# Side-chain changes in a nanobody against an Antrihabitans DUF3263 protein

The target was a DUF3263 domain-containing protein from Antrihabitans. Its site combined helix and loop residues, with an aromatic patch and nearby charged side chains.

Target sequence: MKNPENTSRLMLDFACSWRRFGGGPDEDIMVRFGLTAPEYFSRLEGIVKAGHHNLDEQTATEILKVCRRRLWTYRTGHDSLRAPA

Starting nanobody (VHH) sequence: QVQLVESGGGSVQAGGSLRLSCAASGRTVSDLQMAWFRQAPGKERENVAVIRSGSGSTYYAESVKGRFTISRDNAKNTVYLQMNSLKPEDTAVYYCAASSDTIYSGPEARDYDYWGQGTQVTVSS

Folding the sequences together gives this model.
Amino acid sequence: MKNPENTSRLMLDFACSWRRFGGGPDEDIMVRFGLTAPEYFSRLEGIVKAGHHNLDEQTATEILKVCRRRLWTYRTGHDSLRAPA
Amino acid sequence: QVQLVESGGGSVQAGGSLRLSCAASGRTVSDLQMAWFRQAPGKERENVAVIRSGSGSTYYAESVKGRFTISRDNAKNTVYLQMNSLKPEDTAVYYCAASSDTIYSGPEARDYDYWGQGTQVTVSS
């Protein structure tokens, strides 16, 4: 996709679908967006915090939690999210 | 055409275990994204576990993570859901689902083209 706004919308749609499943597969993120998972979640966090999305507050909060958990995983070297059990 | 037949449902006390089976025909299960959904009375159908085509990577809803395991046996063309540490809130009709569209094979019900008839799981306290 050549339009940055369209790419952001596609990233949000993907995040919405996977938000309760740990945020989505790394391989899908690469195929769909050409991004590594750390790059994707860093950008996704920025998009949601900027507030130019049509997400309800609960969905936005869930996506931000996923972003924080995934980014924490990469910084600490852990392979999986720890909370919840 | 894919046909899915669930089995293994039943009644169990809380803390118990059950194993559901989903026998597939028409296509090889490793070529499909397969999932288990459940629907409790008065609630919307929800995805609980996904197994990816090819790689077999697995994904779980937070409510079942650590208790449920999805797996497949390619020789029997069957997908399983091992359910441990069952709780009364796990009571539902469980459905096996399959999607052949790998571009849109997300976790939502609309991403799945093929469905079984369902098998009842009842967990008593």
């Amino acid at each position: 996709m050549k339009n940055p706004e369209n790419t952001s919308r596609l990233m949000l749609d993907f995040a919405c679908s996977w938000r309760r499943f740990g945020g989505g597969p790394d391989e899908d993120i690469m195929v769909r967006f050409g991004l590594t998972a750390p790059e994707y979640f860093s950008r996704l966090e920025g998009i949601v915090k900027a507030g130019h999305h049509n997400l309800d507050e609960q969905t936005a909060t869930e996506i931000l939690k996923v972003c924080r958990r995934r980014l924490w995983t990469y910084r600490t070297g852990h392979d999986s999210l720890r909370a919840p059990a | 055409q894919v046909q899915l037949v669930e089995s293994g449902g039943g009644s169990v006390q809380a803390g118990g275990s059950l194993r559901l089976s989903c026998a597939a025909s028409g296509r090889t299960v490793s070529d499909l994204q397969m999932a288990w959904f459940r629907q409790a009375p008065g609630k919307e159908r929800e995805n609980v576990a996904v197994i990816r085509s090819g790689s077999g990577s697995t994904y779980y809803a937070e409510s079942v993570k650590g208790r449920f395991t999805i797996s497949r046996d390619n020789a029997k063309n069957t997908v399983y859901l091992q359910m441990n540490s069952l709780k009364p809130e796990d009571t539902a009709v469980y459905y096996c689902a399959a999607s052949s569209d790998t571009i849109y094979s997300g976790p939502e019900a609309r991403d799945y083209d093929y469905w079984g008839q369902g098998t009842q799981v009842t967990v008593s306290s």

No binding was measured; all structures and outcomes were computational predictions. Residues were numbered sequentially along each chain, without an antibody numbering scheme.

In the starting model, binder P107 in CDR3 lay against target S17, W18 and F21, and binder E108 hydrogen-bonded to target S17. In CDR2, Y59 rested on target W18 and P25, and R52 formed a salt bridge with target D28. From the framework, N47 and A61 met target F21, while E62 paired with target R69. Each candidate was built on the running best, and its changes were carried forward only if it improved on that design.

## CDR2 and CDR3 across the site

The first candidate was R52Q/S57R/Y104A. Binder R52 had paired with target D28, while S57 in CDR2 and Y104 in CDR3 had only grazed target E27 and R32, respectively. Carrying these changes, the binder formed a predicted interaction weaker than that of the running best. It could not be placed reliably on the target. Loss of the salt bridge was a plausible cause, although the changes were not separated.

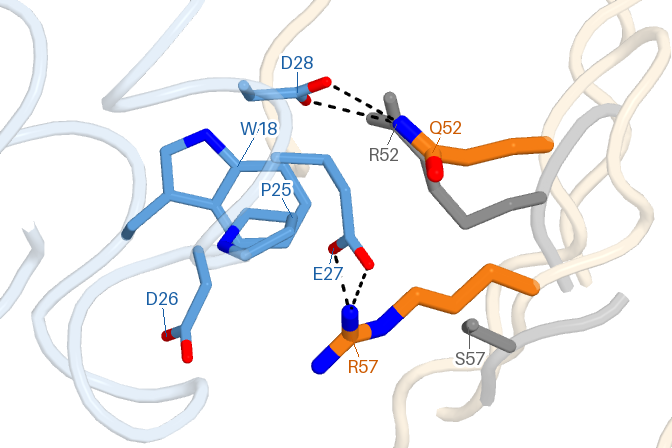
R52Q and S57R near target W18, P25, E27 and D28, with old side chains in gray, new ones in orange and target residues in blue. Each close-up shows one of several predicted models, with close polar atoms joined by dashes; a bond that most other predictions lack is treated as absent in the text.

Y59E replaced the CDR2 tyrosine that lay on target W18 and P25. When it was put into the binder, predicted affinity held, and tyrosine was retained. Glutamate reached the same target residues, suggesting that its methylene groups could substitute for the ring.

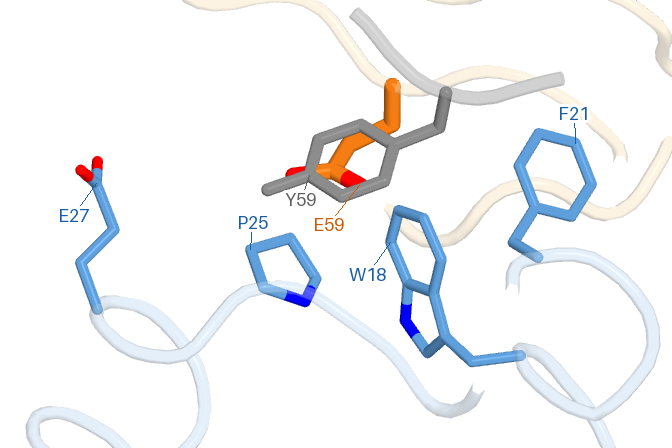
Y59E beside target W18, F21, P25 and E27.

P107I altered the CDR3 proline seated against target S17, W18 and F21. Compared with the running best, the variant was predicted to bind more weakly. No dependable binding arrangement emerged. Isoleucine is also nonpolar, so proline's compact shape or its restraint of the backbone probably mattered beyond hydrophobicity.

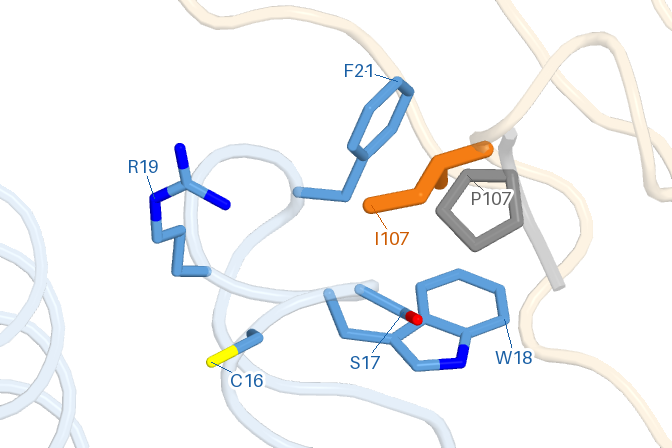
P107I overlaid on the earlier design's pose, near target S17, W18 and F21.

R52H exchanged the CDR2 arginine that paired with target D28. With histidine there, the modelled interaction was weaker than that of the running best, and the binder's placement was uncertain. Histidine is shorter and mostly uncharged at neutral pH, which likely made it a poor partner for the aspartate.

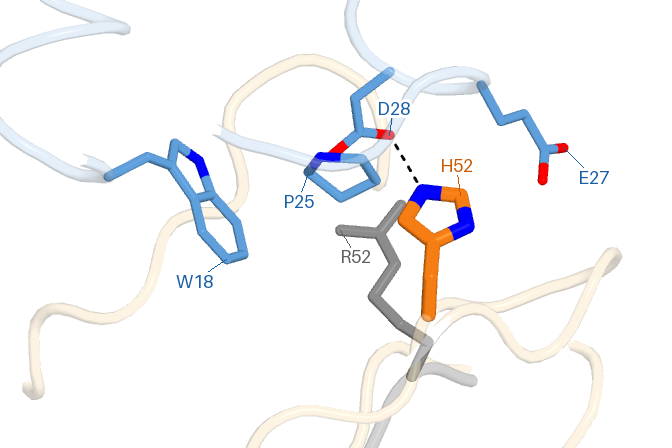
R52H with target W18, P25, E27 and D28.

S53A/E108A/A109I spanned CDR2 and CDR3. Only E108 had made steady contact, leaning on and hydrogen-bonding to target S17. When these changes were introduced, predicted affinity rose, and the candidate became the running best. None of the new residues touched the target consistently, so the contacts did not explain the gain and no single change could be credited. The hydrogen bond appeared dispensable in this combination.

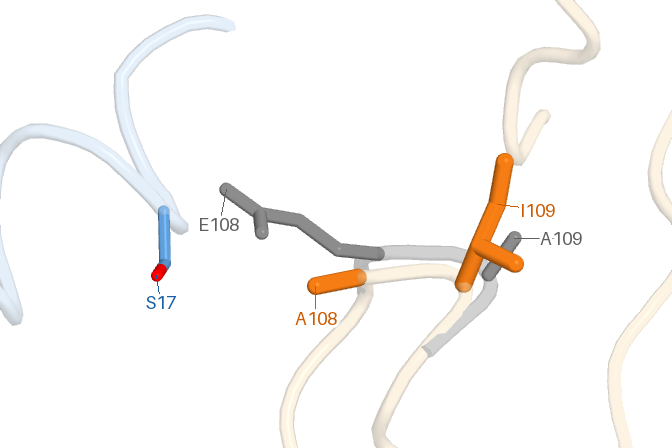
E108A and A109I near target S17.

## CDR3 along the target helices

P107V placed valine where the binder's proline met target S17, W18 and F21. Against the running best, the variant was predicted to bind far more weakly, with no well-defined position on the target. Although close to proline in size, valine branches near the backbone and lacks the ring that may have held this loop in shape.

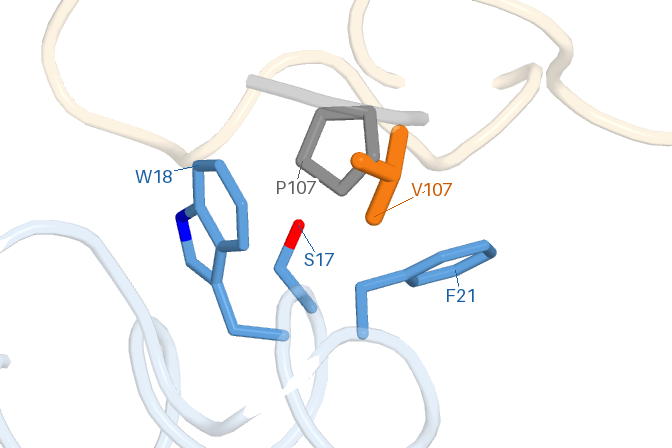
P107V beside target S17, W18 and F21.

R52N/T102G/P107I changed the binder's partner for target D28, a CDR3 threonine without lasting contact, and the proline on the aromatic patch. Carrying this set, the binder formed a far weaker predicted interaction than the running best. Its new contacts could not be assigned. Changes at 52 and 107 had each been unfavorable alone, so both probably contributed, while the effect of the glycine remained unknown.

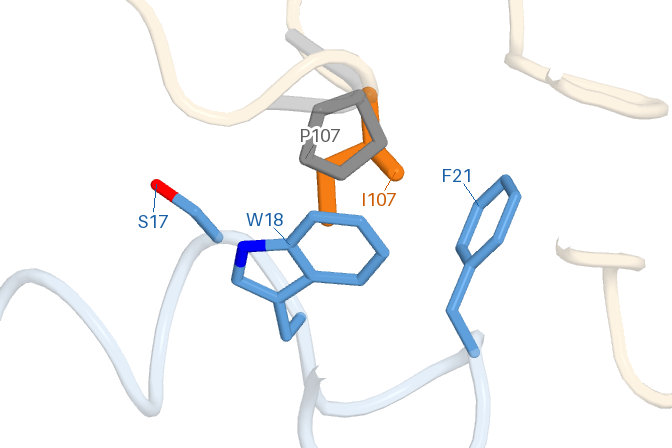
P107I superimposed on the earlier design's pose, with target S17, W18 and F21.

Y104F removed the hydroxyl from a CDR3 tyrosine that now made a backbone hydrogen bond with target R32. With this change in place, computed affinity held, and the running best stood. Phenylalanine preserved the bond and also rested against that arginine. The hydroxyl seemed to add little, as expected for a bond made through the backbone.

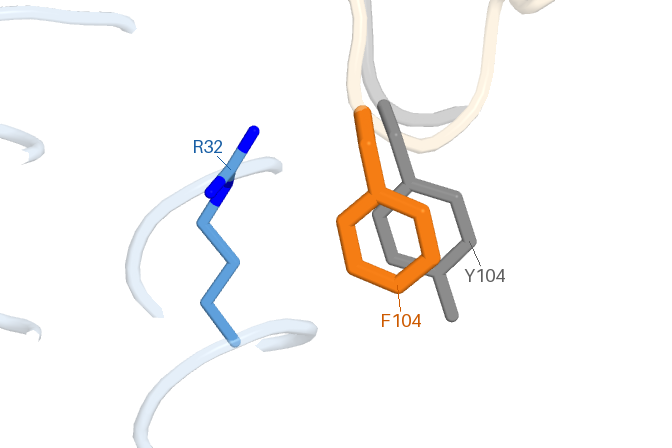
Y104F next to target R32.

G106D added a side chain to a CDR3 glycine that had brushed target W18. Relative to the running best, predicted binding was much weaker, and the complex was poorly defined. Aspartate may have crowded the tryptophan with a charged group or prevented a backbone turn that glycine allowed.

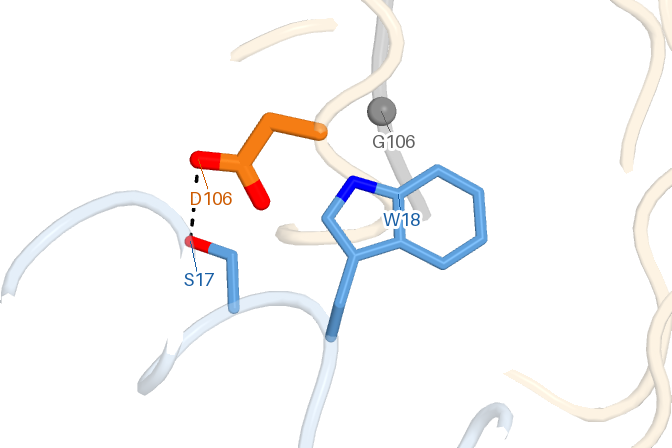
G106D near target S17 and W18.

## CDR2 at the aromatic patch

V50A shortened a CDR2 valine at the edge of contact with target F21. Carrying alanine, the binder formed a predicted interaction that about matched the running best, and valine stayed. Alanine made no persistent contact, suggesting that valine's marginal one had contributed little at this stage.

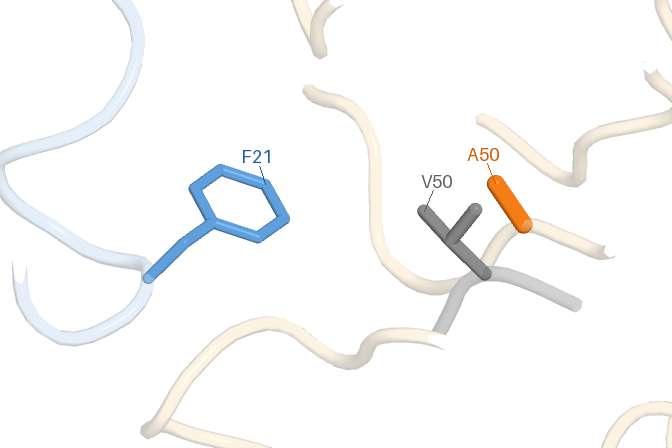
V50A beside target F21.

Y59M put methionine in place of the binder tyrosine lying across target W18 and P25. On this substitution, predicted affinity rose, and the change was carried forward. Methionine kept those contacts and added target F21. Binder V50 also settled against target F21, and binder Y104 against target D28. A flexible, nonpolar chain probably followed the patch more closely than either the rigid tyrosine or the charged glutamate.

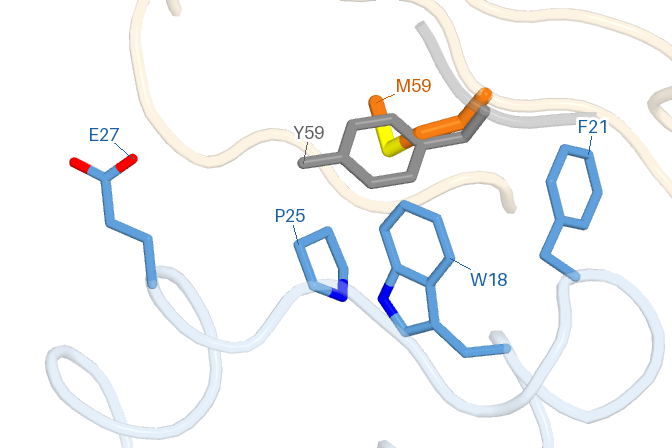
Y59M among target W18, F21, P25 and E27.

## The loops around target W18 and F21

P107D introduced a carboxylate at the binder proline facing target S17, W18 and F21. Beside the running best, this variant was expected to bind far more weakly. No credible placement was obtained. Besides losing the ring, the binder would likely have had to strip water from a charge to seat it against the aromatic residues.

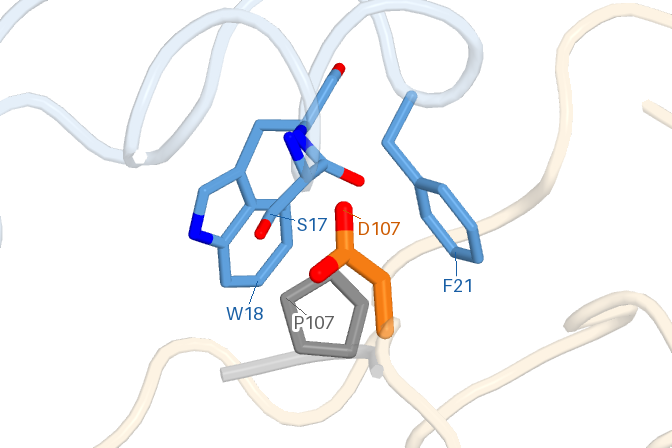
P107D laid onto the earlier design's pose, near target S17, W18 and F21.

V50W/P107L/R110Q enlarged the valine touching target F21 and the proline on the same patch, and neutralized a CDR3 arginine that skimmed target S17. With these changes, the modelled interaction was far weaker than that of the running best, and its geometry was unresolved. Added bulk from both loops may have obstructed the patch, but no change was isolated.

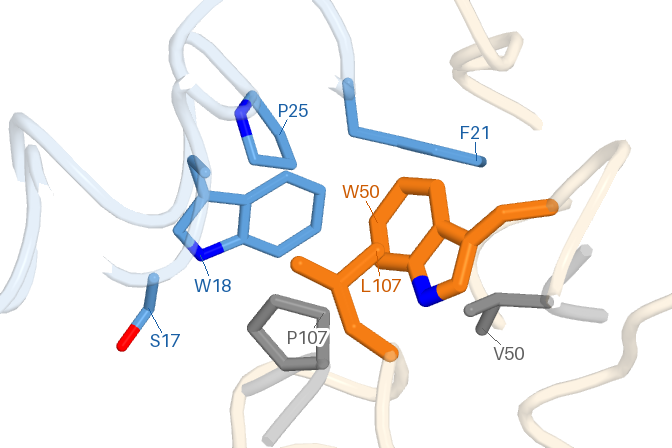
P107L and V50W with target S17, W18, F21 and P25.

P107T substituted a small polar residue for the proline contacting target S17, W18 and F21. When it entered the binder, predicted affinity fell sharply, leaving no trustworthy model of the contacts. Nonpolar, acidic and neutral polar replacements had now all been unfavorable, which pointed to proline's geometry as the important feature.

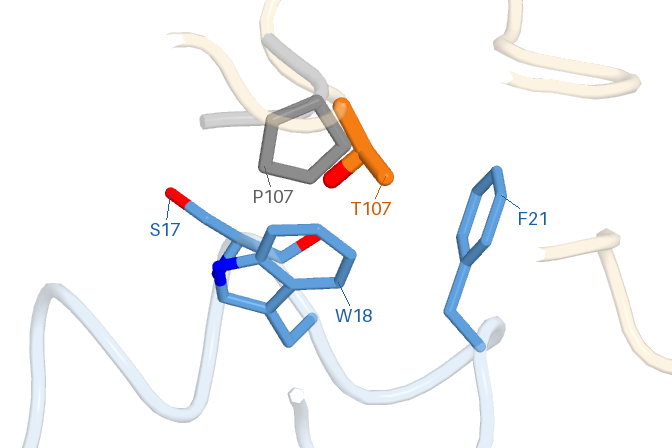
P107T overlaid on the earlier design's pose, beside target S17, W18 and F21.

S105A removed the hydroxyl from a CDR3 serine in faint contact with target W18. Compared with the running best, the variant was predicted to bind more tightly, and it was adopted. Alanine itself had no stable contact. Neighboring binder Y104 came to rest on target R32 and lost its packing with target D28 and V31, so the benefit may have come indirectly from an adjustment of the loop.

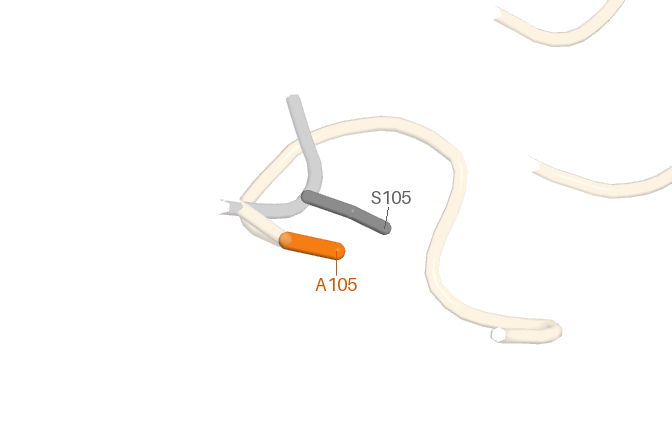
S105A, with no target residue close enough to be drawn.

M59R/I103Y/G106S replaced the methionine covering target W18, F21 and P25, along with CDR3 residues that lightly touched target V31 and W18, respectively. Carrying this combination, the binder formed a much weaker predicted interaction than the running best and had no reliable orientation. A charge on the nonpolar patch or a side chain at 106 could have been responsible, and a role for the tyrosine was not excluded.

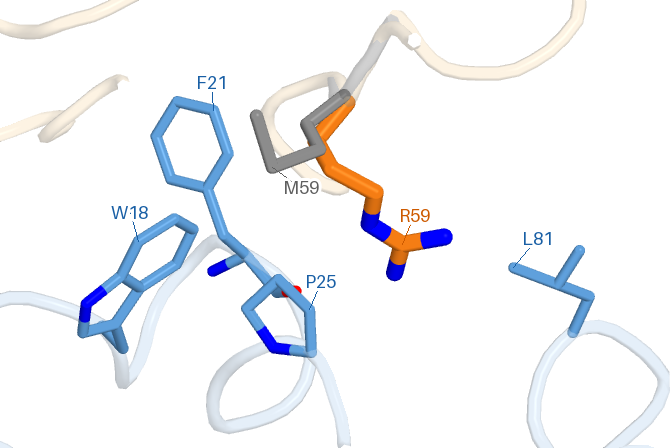
M59R superimposed on the earlier design's pose, with target W18, F21, P25 and L81.

V50Y installed a large aromatic side chain where binder valine met target F21. With tyrosine in place, computed affinity fell steeply. The new residue lay against target W18 instead. Since alanine had been tolerated in an earlier background, excess bulk in a confined space was the likely problem.

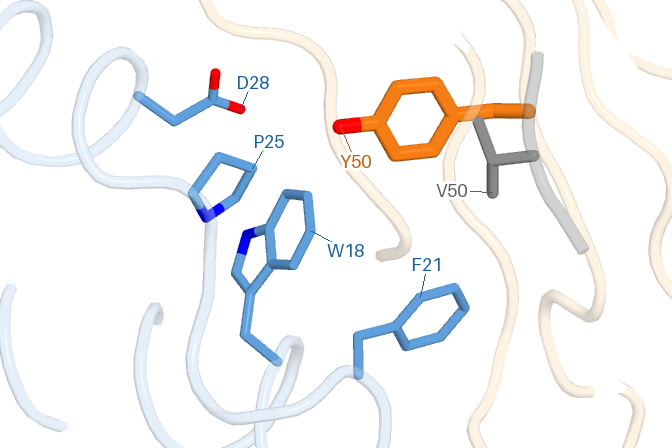
V50Y near target W18, F21, P25 and D28.

## The aromatic patch and its charged flank

R52L/Y104H/P107V altered the binder's salt bridge to target D28, its hydrogen bond and packing with target R32, and its proline on the aromatic patch. Against the running best, the variant was predicted to bind far more weakly. Leucine lay on target P25 with no salt bridge, histidine scarcely reached target R32, and valine kept target W18 and F21 but lost S17. Binder S55 and S57 gained hydrogen bonds to target E27, and binder M59 traded target F21 for G24. This suggested a shifted interface whose new contacts did not repay the losses.

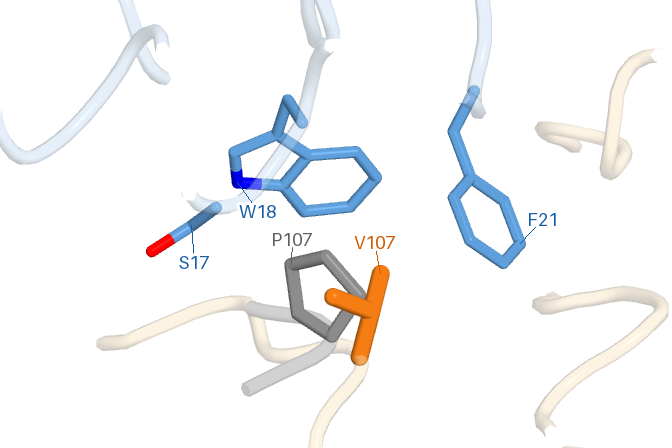
P107V with target S17, W18 and F21.

R52Q/I103F/G106N changed the arginine paired with target D28 and the CDR3 residues that just reached target V31 and W18. With this set, the predicted interaction was far weaker than that of the running best, and no convincing complex formed in the model. Earlier single changes implicated the loss of both arginine and glycine, whereas the effect of phenylalanine could not be separated.

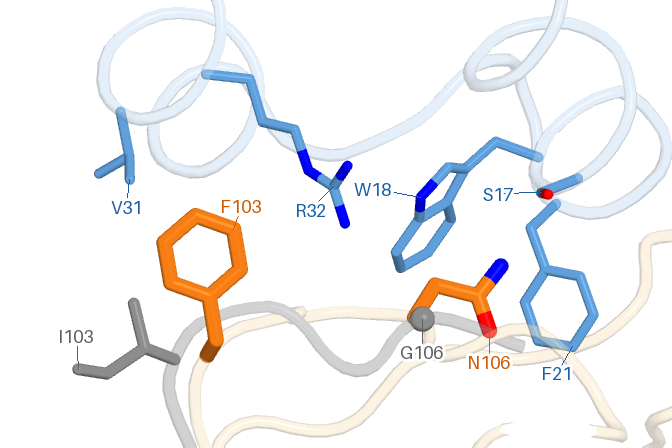
I103F and G106N laid onto the earlier design's pose, near target S17, W18, F21, V31 and R32.

## The interface as a whole

The best design overall carried S53A/Y59M/S105A/E108A/A109I. It was predicted to bind far better than the starting nanobody, and its interface was modelled with moderate confidence.

Final sequence: QVQLVESGGGSVQAGGSLRLSCAASGRTVSDLQMAWFRQAPGKERENVAVIRAGSGSTMYAESVKGRFTISRDNAKNTVYLQMNSLKPEDTAVYYCAASSDTIYAGPAIRDYDYWGQGTQVTVSS

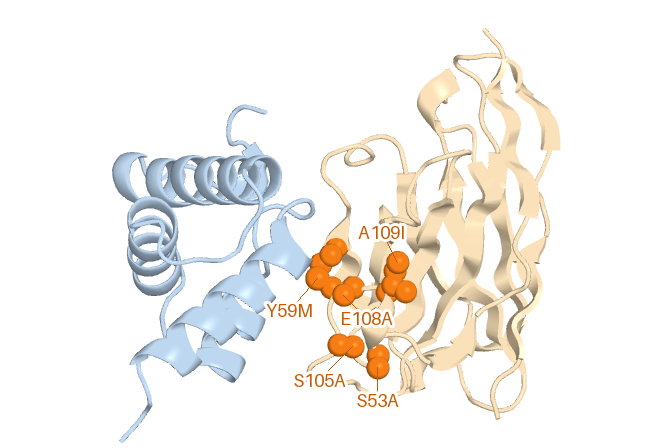
The whole final complex, with the target in pale blue, the binder in pale orange and side chains that differ from the start as orange spheres.

The predictions favored a close nonpolar fit over target W18, F21 and P25, flanked by a salt bridge to target D28. On the binder, this meant proline at 107, flexible methionine at 59, a small residue such as valine at 50, and arginine at 52. Tyrosine or phenylalanine at 104 supported the backbone hydrogen bond with target R32. Framework N47 and A61 also bordered target F21, and framework E62 ended in a backbone-to-backbone hydrogen bond with target R20, but these positions were never varied.

Around those contacts, the predictions favored glycine at binder position 106 and alanine at 105, probably for their influence on CDR3 shape. Alanines at 53 and 108 and isoleucine at 109 were supported only as a group. The changes to avoid, according to the models, were replacing binder P107, giving up the long, positively charged side chain at 52, adding a side chain at 106, and placing a bulky aromatic residue at 50.